The target is a bacterial DUF5678 domain-containing protein: MTDQPMRITMEEVTDPAELAQAREQDERFARNSAWLQRHATEIYTRYRGKCICVAGEELFTADSPEEALSQARAAHPEEGGSILMRYIPREKVARIYAY

The starting nanobody, numbered sequentially along its chain: QVQLVESGGGLVQPGGSLRLSCAASGFPPFDFVNYSMGWFRQAPGQGLEAVAAISGLEGSTYYADSVKGRFTISRDNSKNTLYLQMNSLRAEDTAVYYCAAVERPYIYSPSDLDYWGQGTLVTVSS

Backbone model:
Amino acid sequence: MTDQPMRITMEEVTDPAELAQAREQDERFARNSAWLQRHATEIYTRYRGKCICVAGEELFTADSPEEALSQARAAHPEEGGSILMRYIPREKVARIYAY
Amino acid sequence: QVQLVESGGGLVQPGGSLRLSCAASGFPPFDFVNYSMGWFRQAPGQGLEAVAAISGLEGSTYYADSVKGRFTISRDNSKNTLYLQMNSLRAEDTAVYYCAAVERPYIYSPSDLDYWGQGTLVTVSS
Repeated sequence: MTDQPMRITMEEVTDPAELAQAREQDERFARNSAWLQRHATEIYTRYRGKCICVAGEELFTADSPEEALSQARAAHPEEGGSILMRYIPREKVARIYAY
Repeated sequence: QVQLVESGGGLVQPGGSLRLSCAASGFPPFDFVNYSMGWFRQAPGQGLEAVAAISGLEGSTYYADSVKGRFTISRDNSKNTLYLQMNSLRAEDTAVYYCAAVERPYIYSPSDLDYWGQGTLVTVSS
């Protein structure tokens, strides 16, 4: 029988409140991702060359990532790390369809 | 294709310092910020140990108790690079260090991570 400890210690998150908060952020991010996926054709066509953020399933667009993020944070201060950020390419390329 | 490449490992005496870098490539512009990243290590004959992690957008950091106060994780989103500053090194810090990433706002465990580097060896010995 081995006495080798198997440790995954990233300042272990064992507090139930911290775990619940982390799961909630993950779910918000997943909802924002799903929202973008549902609207991707329109967004990747309309906002070429723009930076976008999705927060609270709402779109924010700007010429710079900093500005798009500022808008998203102002409108959805509780989203925190759940905000999804993307750059929309200026050119239609085959990679866009490979998603 | 997302790729992670670690560098900065080497031989150092106890009490010394090293700075590890993890260069990330293959991201579309600005997508790096959506990734939470971490440093993990594996000493000879041991299991994998989480060392430190940093969230993408908020830059929130987490440290293993064994390295808290000695190691600092950071990232430069403009360079798609993750760092680990290791100070006051000890013999027990000897390990292969890996960086890893996932497109999620939070990391619960190593099994959450989608991308791993090849590792860089850190040896702390007199």

All structures and binding effects described here are computed predictions, and none has been measured in a lab.

## E58T in CDR2

For the E58T variant, we'd expect binding on par with the parent's, the parent being the best design so far. The binder's glutamate rests against target G80 and G81 and hydrogen-bonds to the G81 backbone. The shorter threonine only grazes that loop, which suggests those contacts add little. E58 stays.

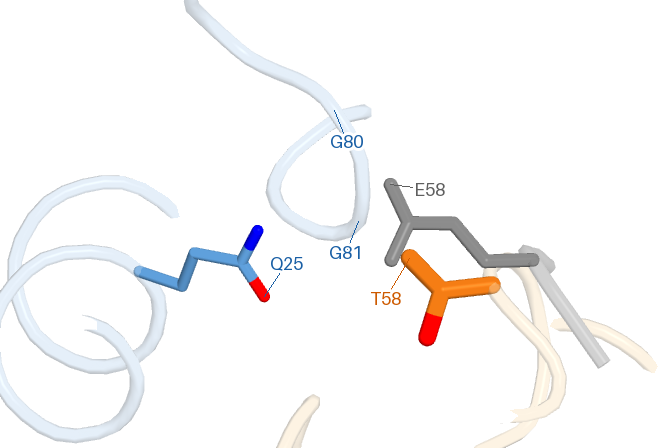
E58T beside target Q25, G80 and G81, with the old side chain in gray, the new one in orange and target residues in blue. Each close-up shows one of several predicted models, with close polar atoms joined by dashes; the discussion ignores those that don't recur across predictions.

## R104A in CDR3

With R104A, the binder is predicted to grip the target less well. Arginine forms a salt bridge with D26 on a target helix. Alanine has neither the charge nor the length to do so, and the variant finds no reliable binding position. The lost charge pair is the likely cost, and R104 is kept.

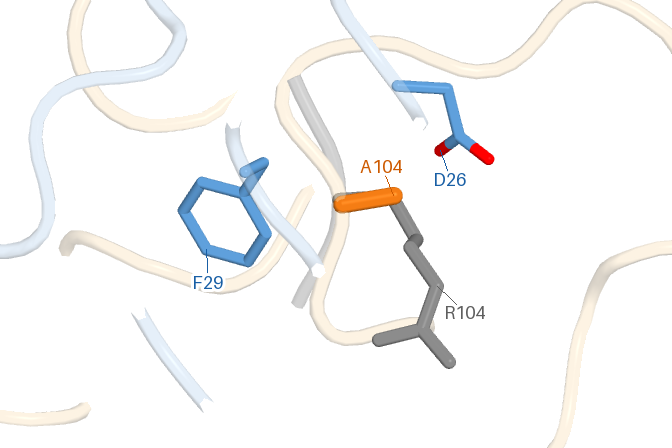
R104A, shown with target D26 and F29.

## Y106F in CDR3

The predicted affinity conferred by Y106F far exceeds the parent's. Tyrosine packs against only target A22, whereas phenylalanine, the same ring without a hydroxyl, nestles among M10, T14, L19 and A22.

The nanobody's framework joins in too: its F40 meets target M6, its L48 makes a backbone hydrogen bond with target R7, and its E49 forms a salt bridge with that same arginine. Binder P110 lets go of target I8. The gain may owe more to this broader fit than to the missing hydroxyl itself. This variant becomes the parent.

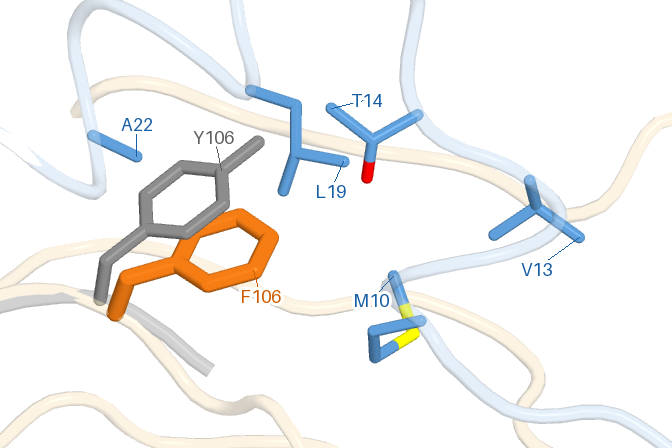
Y106F among target M10, V13, T14, L19 and A22.

## D31L in CDR1

We'd expect the D31L variant to bind more weakly than the parent. Aspartate only brushes target M85, R86 and Y87, while leucine settles against R86. Elsewhere, binder N34, F40 and Q42 lose contacts with target M85, M6 and Q4, respectively. A greasy side chain may be a poorer neighbor for the target's positive arginine than an acid is. D31 remains.

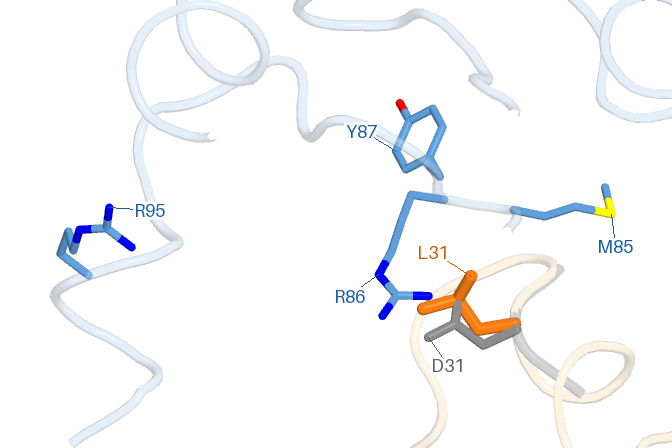
D31L near target M85, R86, Y87 and R95.

## L57D in CDR2

With L57D, the modelled grip on the target is much worse. The binder's leucine lies against target L69 and G81, and with aspartate there is no dependable picture of the complex. A charged group pays heavily to shed its water, and this largely nonpolar patch probably offers little in return. The mutation is dropped.

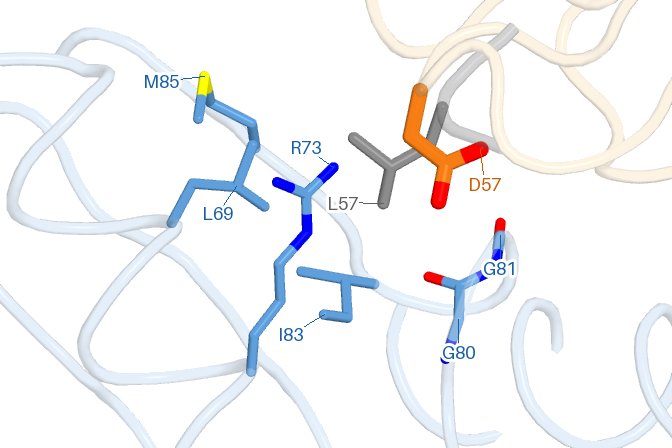
L57D with target L69, G81, I83 and their neighbors.

## V33E in CDR1

The computed affinity of V33E trails that of the parent. Valine and glutamate both touch target M85, but the neighboring binder residue, N34, stops packing against it. Methionine is hydrophobic, so it plausibly prefers a compact, nonpolar partner to a carboxylate. The parent keeps V33.

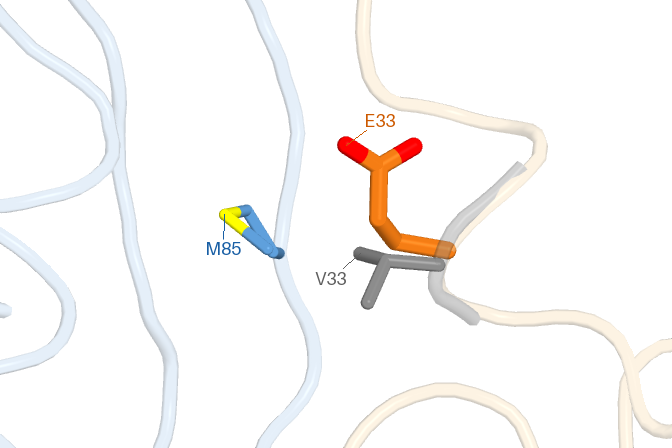
V33E next to target M85.

## F106M in CDR3

For the F106M variant, we'd expect far weaker binding than the parent's. Phenylalanine spans target M10, T14, L19 and A22, while methionine holds on to just A22. The binder shifts position: its Y108 picks up target A22, but its N34, F40 and Q42 lose contacts with target M85, M6 and Q4. Hydrophobicity alone seems insufficient here, with a flexible chain unable to replace a flat, rigid ring. F106 stays.

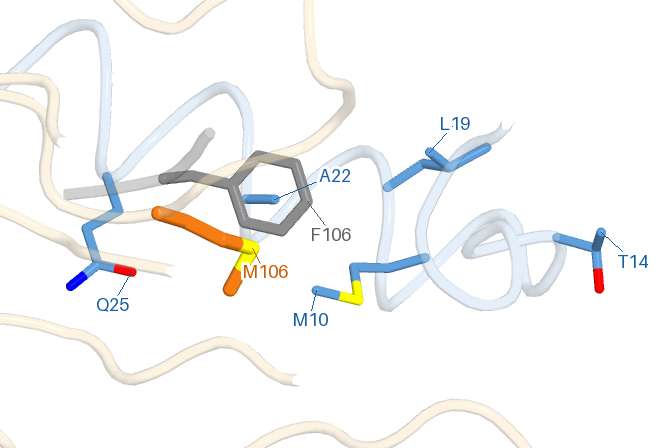
F106M among target M10, T14, L19, A22 and Q25.

## L57R in CDR2

With L57R, the binder is predicted to hold the target far less tightly. Arginine keeps leucine's contact with target L69, trades G81 for I83 and hydrogen-bonds to the I83 backbone. Meanwhile, binder F40 and L48 stop packing against target M6, and binder Q42 loses its bond to target Q4. Both charges have now fared badly, suggesting that this site wants a nonpolar residue. L57 is retained.

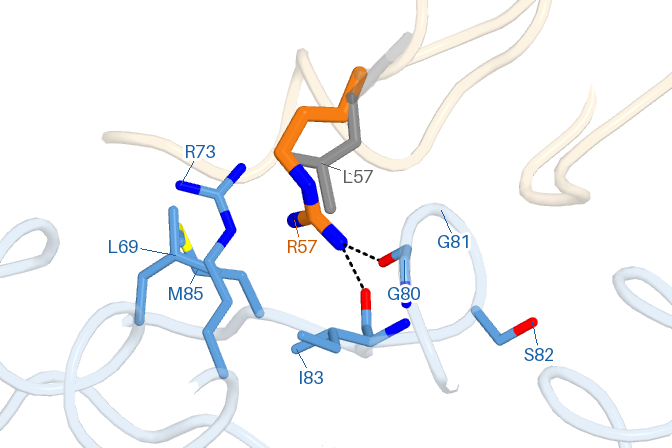
L57R alongside target L69, R73, G81 and I83.

## E103L in CDR3

The affinity predicted for E103L falls below the parent's. Glutamate leans on target F29 and forms a salt bridge with R86. Leucine still meets F29 and adds target Y99, but cannot pair with a charge. Binder E49 also loses its links to target R7 and I8, and binder Y62 leaves target T14. The extra packing apparently doesn't cover these losses, so E103 stays.

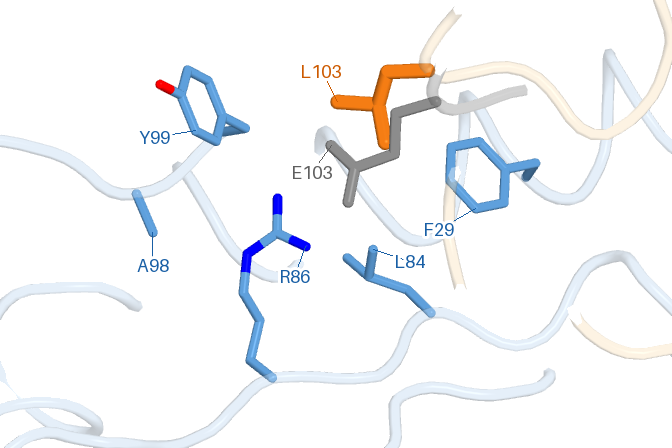
E103L with target F29, L84, R86, A98 and Y99.

## E103D in CDR3

We'd expect the E103D variant to bind much more weakly than the parent. Where glutamate reaches both F29 and R86 on the target, the aspartate variant cannot be placed with confidence. The charge is unchanged and the side chain is just one carbon shorter, so reach is the likely problem. Even a conservative swap can be costly, and this one is set aside.

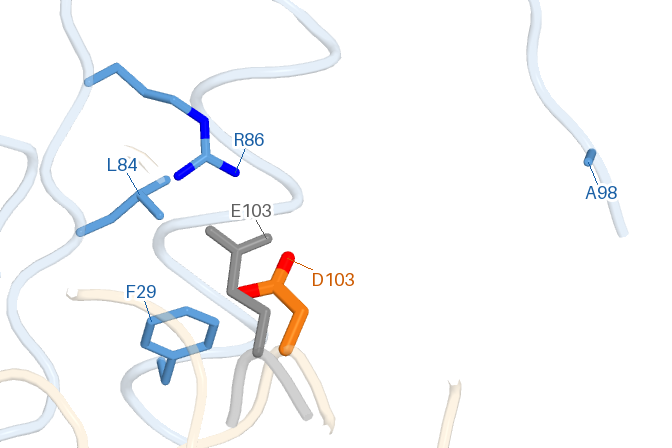
E103D near target F29, L84, R86 and A98.

## R104S in CDR3

With R104S, the predicted grip is far poorer. Serine is polar, but too short and too neutral to reproduce arginine's salt bridge with target D26. As with alanine, no trustworthy binding arrangement emerges, which strengthens the case that this charge pair anchors the loop. The parent is unchanged.

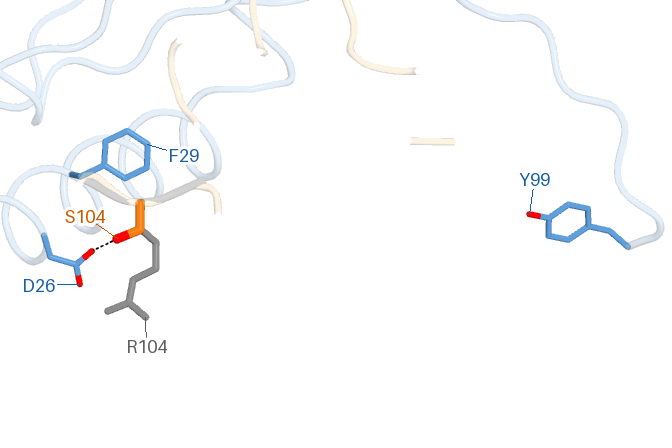
R104S beside target D26, F29 and Y99.

## S60R in CDR2

The modelled affinity conferred by S60R exceeds the parent's. Serine has no consistent contact with the target, and the longer arginine just skims Q21 and Q25 on a target helix. Added positive charge might suit that acid-rich helix, but contacts this light don't explain the gain. S60R is carried forward alongside Y106F.

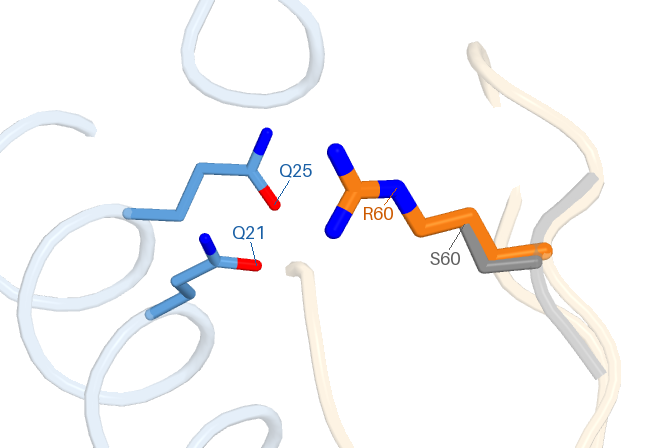
S60R with target Q21 and Q25.

## L57F in CDR2

For the L57F variant, we'd expect weaker binding than the new parent's. Phenylalanine retains target L69, gives up G81 and reaches I83 and M85. Staying hydrophobic appears less damaging than adding a charge, yet the new contacts bring no net benefit. Perhaps leucine's smaller, branched shape fits better, and it keeps its place.

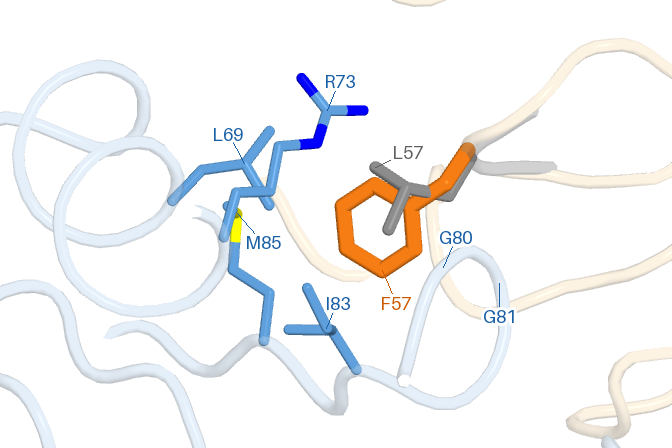
L57F near target L69, G81, I83 and M85.

## E103Y in CDR3

With E103Y, the binder is expected to grip less firmly. Tyrosine preserves the packing against target F29, but the salt bridge to target R86 becomes a hydrogen bond, and binder Y108 loses touch with target D26. A neutral hydroxyl seems only a partial substitute for a carboxylate facing arginine. E103 is kept.

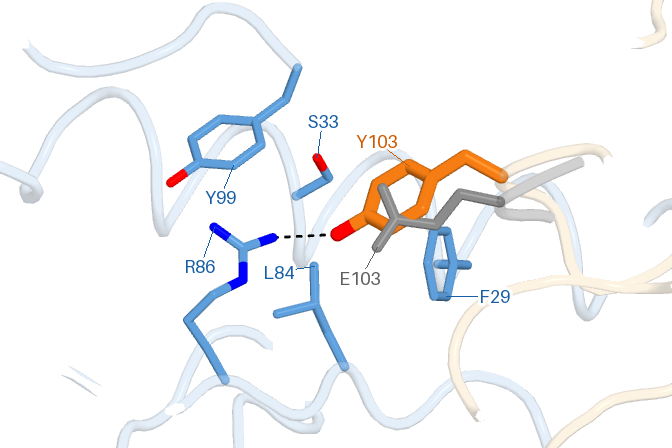
E103Y among target F29, S33, L84, R86 and Y99.

## Y62F in CDR2

The predicted affinity of Y62F roughly equals the parent's. Both rings sit against target T14. Phenylalanine also reaches target M10, while binder Y108 slips off target D26. These changes may offset each other, and the hydroxyl looks dispensable. With no clear gain, Y62 remains.

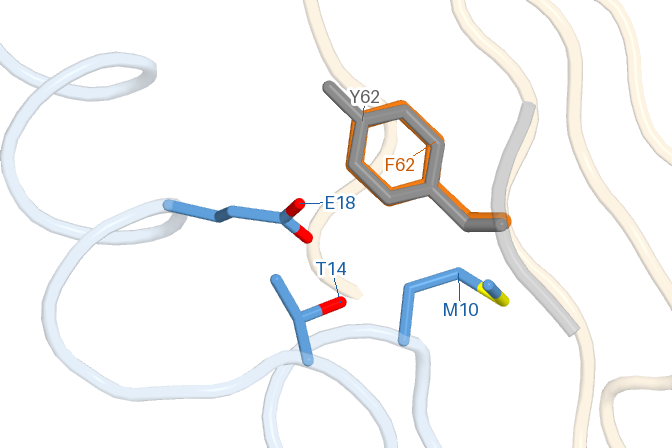
Y62F beside target M10, T14 and E18.

## D31W in CDR1

We'd expect the D31W variant to bind less strongly than the parent. Tryptophan replaces aspartate's glancing contact along target M85 to Y87 with packing against R86, and binder L48 gains a backbone hydrogen bond with target P5. Those contacts don't account for the decline. As with leucine, removing a negative charge near the target's arginine may matter. D31 stays.

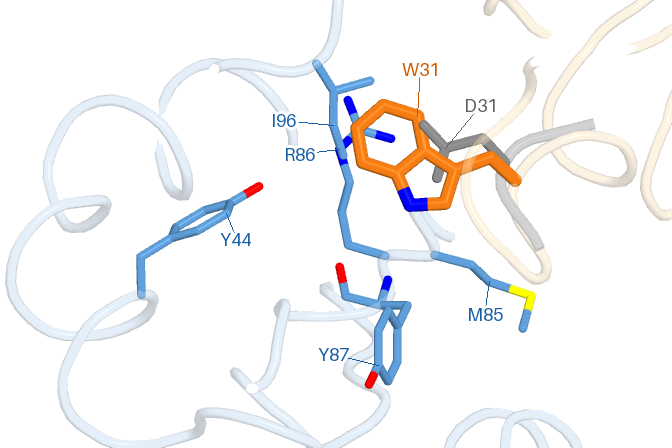
D31W with target Y44, M85, R86, Y87 and I96.

## R104N in CDR3

With R104N, the computed hold on the target is much weaker. Asparagine still reaches target D26, though with a hydrogen bond in place of the salt bridge. Binder F30, Y108 and W116 gain contacts with target M85, D26 and T2, respectively, while binder I107 loses target M10. Every neutral replacement tried has fallen short, pointing to a need for arginine's charge and length. R104 is retained.

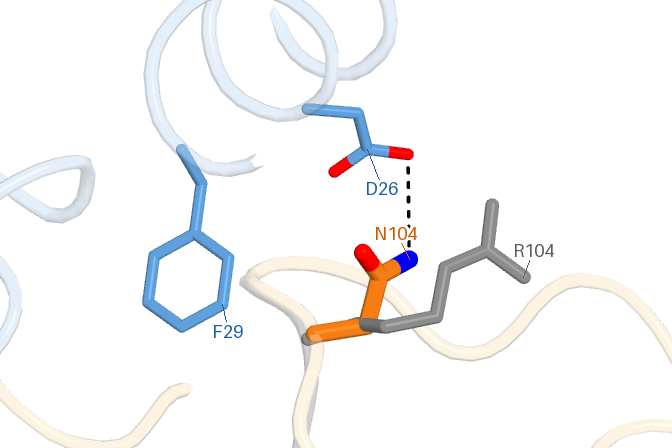
R104N next to target D26 and F29.

## F106Y in CDR3

The affinity predicted for F106Y about matches the parent's. The restored tyrosine occupies the same patch as phenylalanine, on target M10, T14, L19 and A22, and adds hydrogen bonds to T14 and the M10 backbone. Binder I107 loses its contact with target M10.

This is surprising, since the opposite mutation brought a large predicted gain. The parent now carries S60R, but the contacts don't reveal why tyrosine sits differently this time. A reasonable reading is that either ring works once it covers the whole patch. F106 stays.

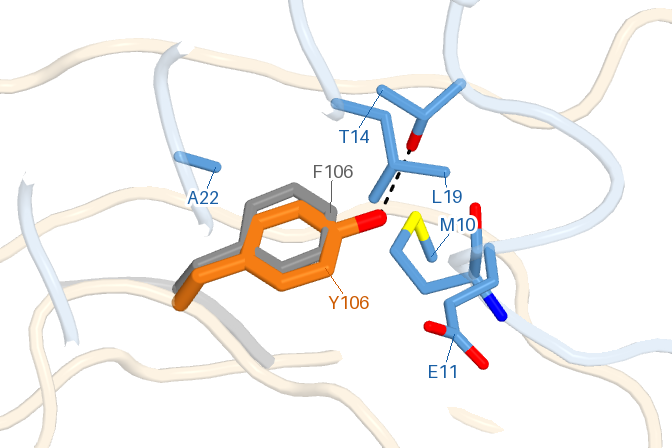
F106Y among target M10, E11, T14, L19 and A22.

## Y108F in CDR3

For the Y108F variant, we'd expect stronger binding than the parent's. Tyrosine lies against target E11, R23 and D26. Phenylalanine keeps R23 and D26 and exchanges E11 for L19 and A22, although binder I107 loses target M10. Without its hydroxyl, the ring probably settles more readily on the helix's nonpolar face, which binder F106 also uses. The mutation is carried forward.

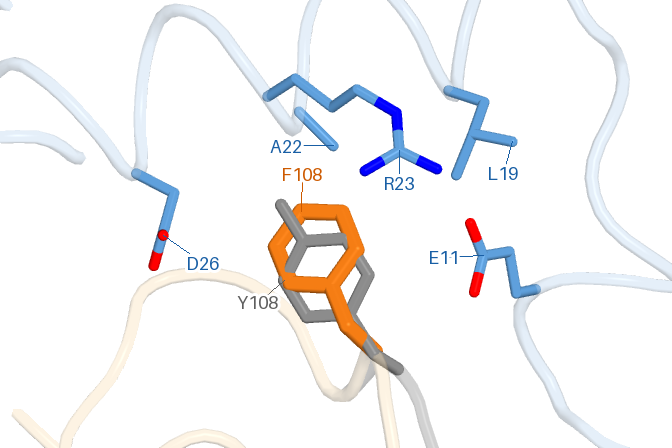
Y108F with target E11, L19, A22, R23 and D26.

## The resulting design

The best design overall is S60R/Y106F/Y108F: QVQLVESGGGLVQPGGSLRLSCAASGFPPFDFVNYSMGWFRQAPGQGLEAVAAISGLEGRTYYADSVKGRFTISRDNSKNTLYLQMNSLRAEDTAVYYCAAVERPFIFSPSDLDYWGQGTLVTVSS

It is predicted to bind far better than the starting nanobody, though confidence in its modelled interface is only moderate.

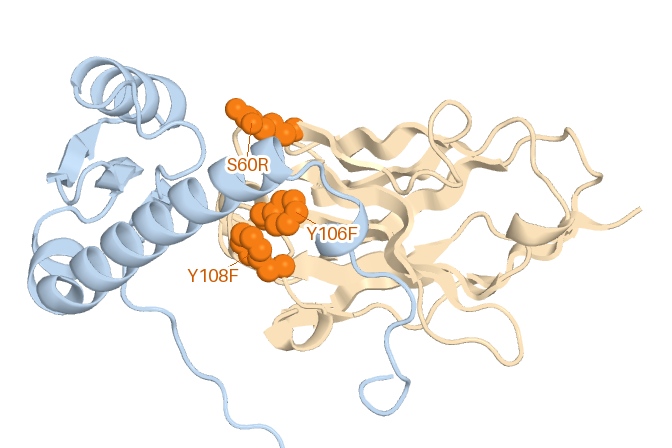
The whole final complex, with the target in pale blue, the binder in pale orange and the S60R/Y106F/Y108F side chains as orange spheres.

## What this target wants

The predictions favor aromatic rings in CDR3 against target L19 and A22. At binder position 106, phenylalanine or a well-seated tyrosine serves, while methionine does poorly. At 108, phenylalanine is preferred to tyrosine. Salt bridges appear to carry much of the rest, with binder E103 paired to target R86 and binder R104 to target D26. Avoid shortening or neutralizing either side chain.

In the binder's other loops, the models favor modest hydrophobic residues: L57 against target L69, and V33 against target M85. Charge is unwelcome in the variants tried at both, as is a larger ring at 57. Binder position 31 does better with aspartate than with bulky hydrophobes, and 60 prefers arginine to serine for unclear reasons. E58T and Y62F make little difference.

The framework also takes part, with binder F40 and L48 to A50 lying along the target's N-terminal stretch. These positions were never mutated, but several variants with weaker predicted binding lose contacts there, so that surface looks worth preserving.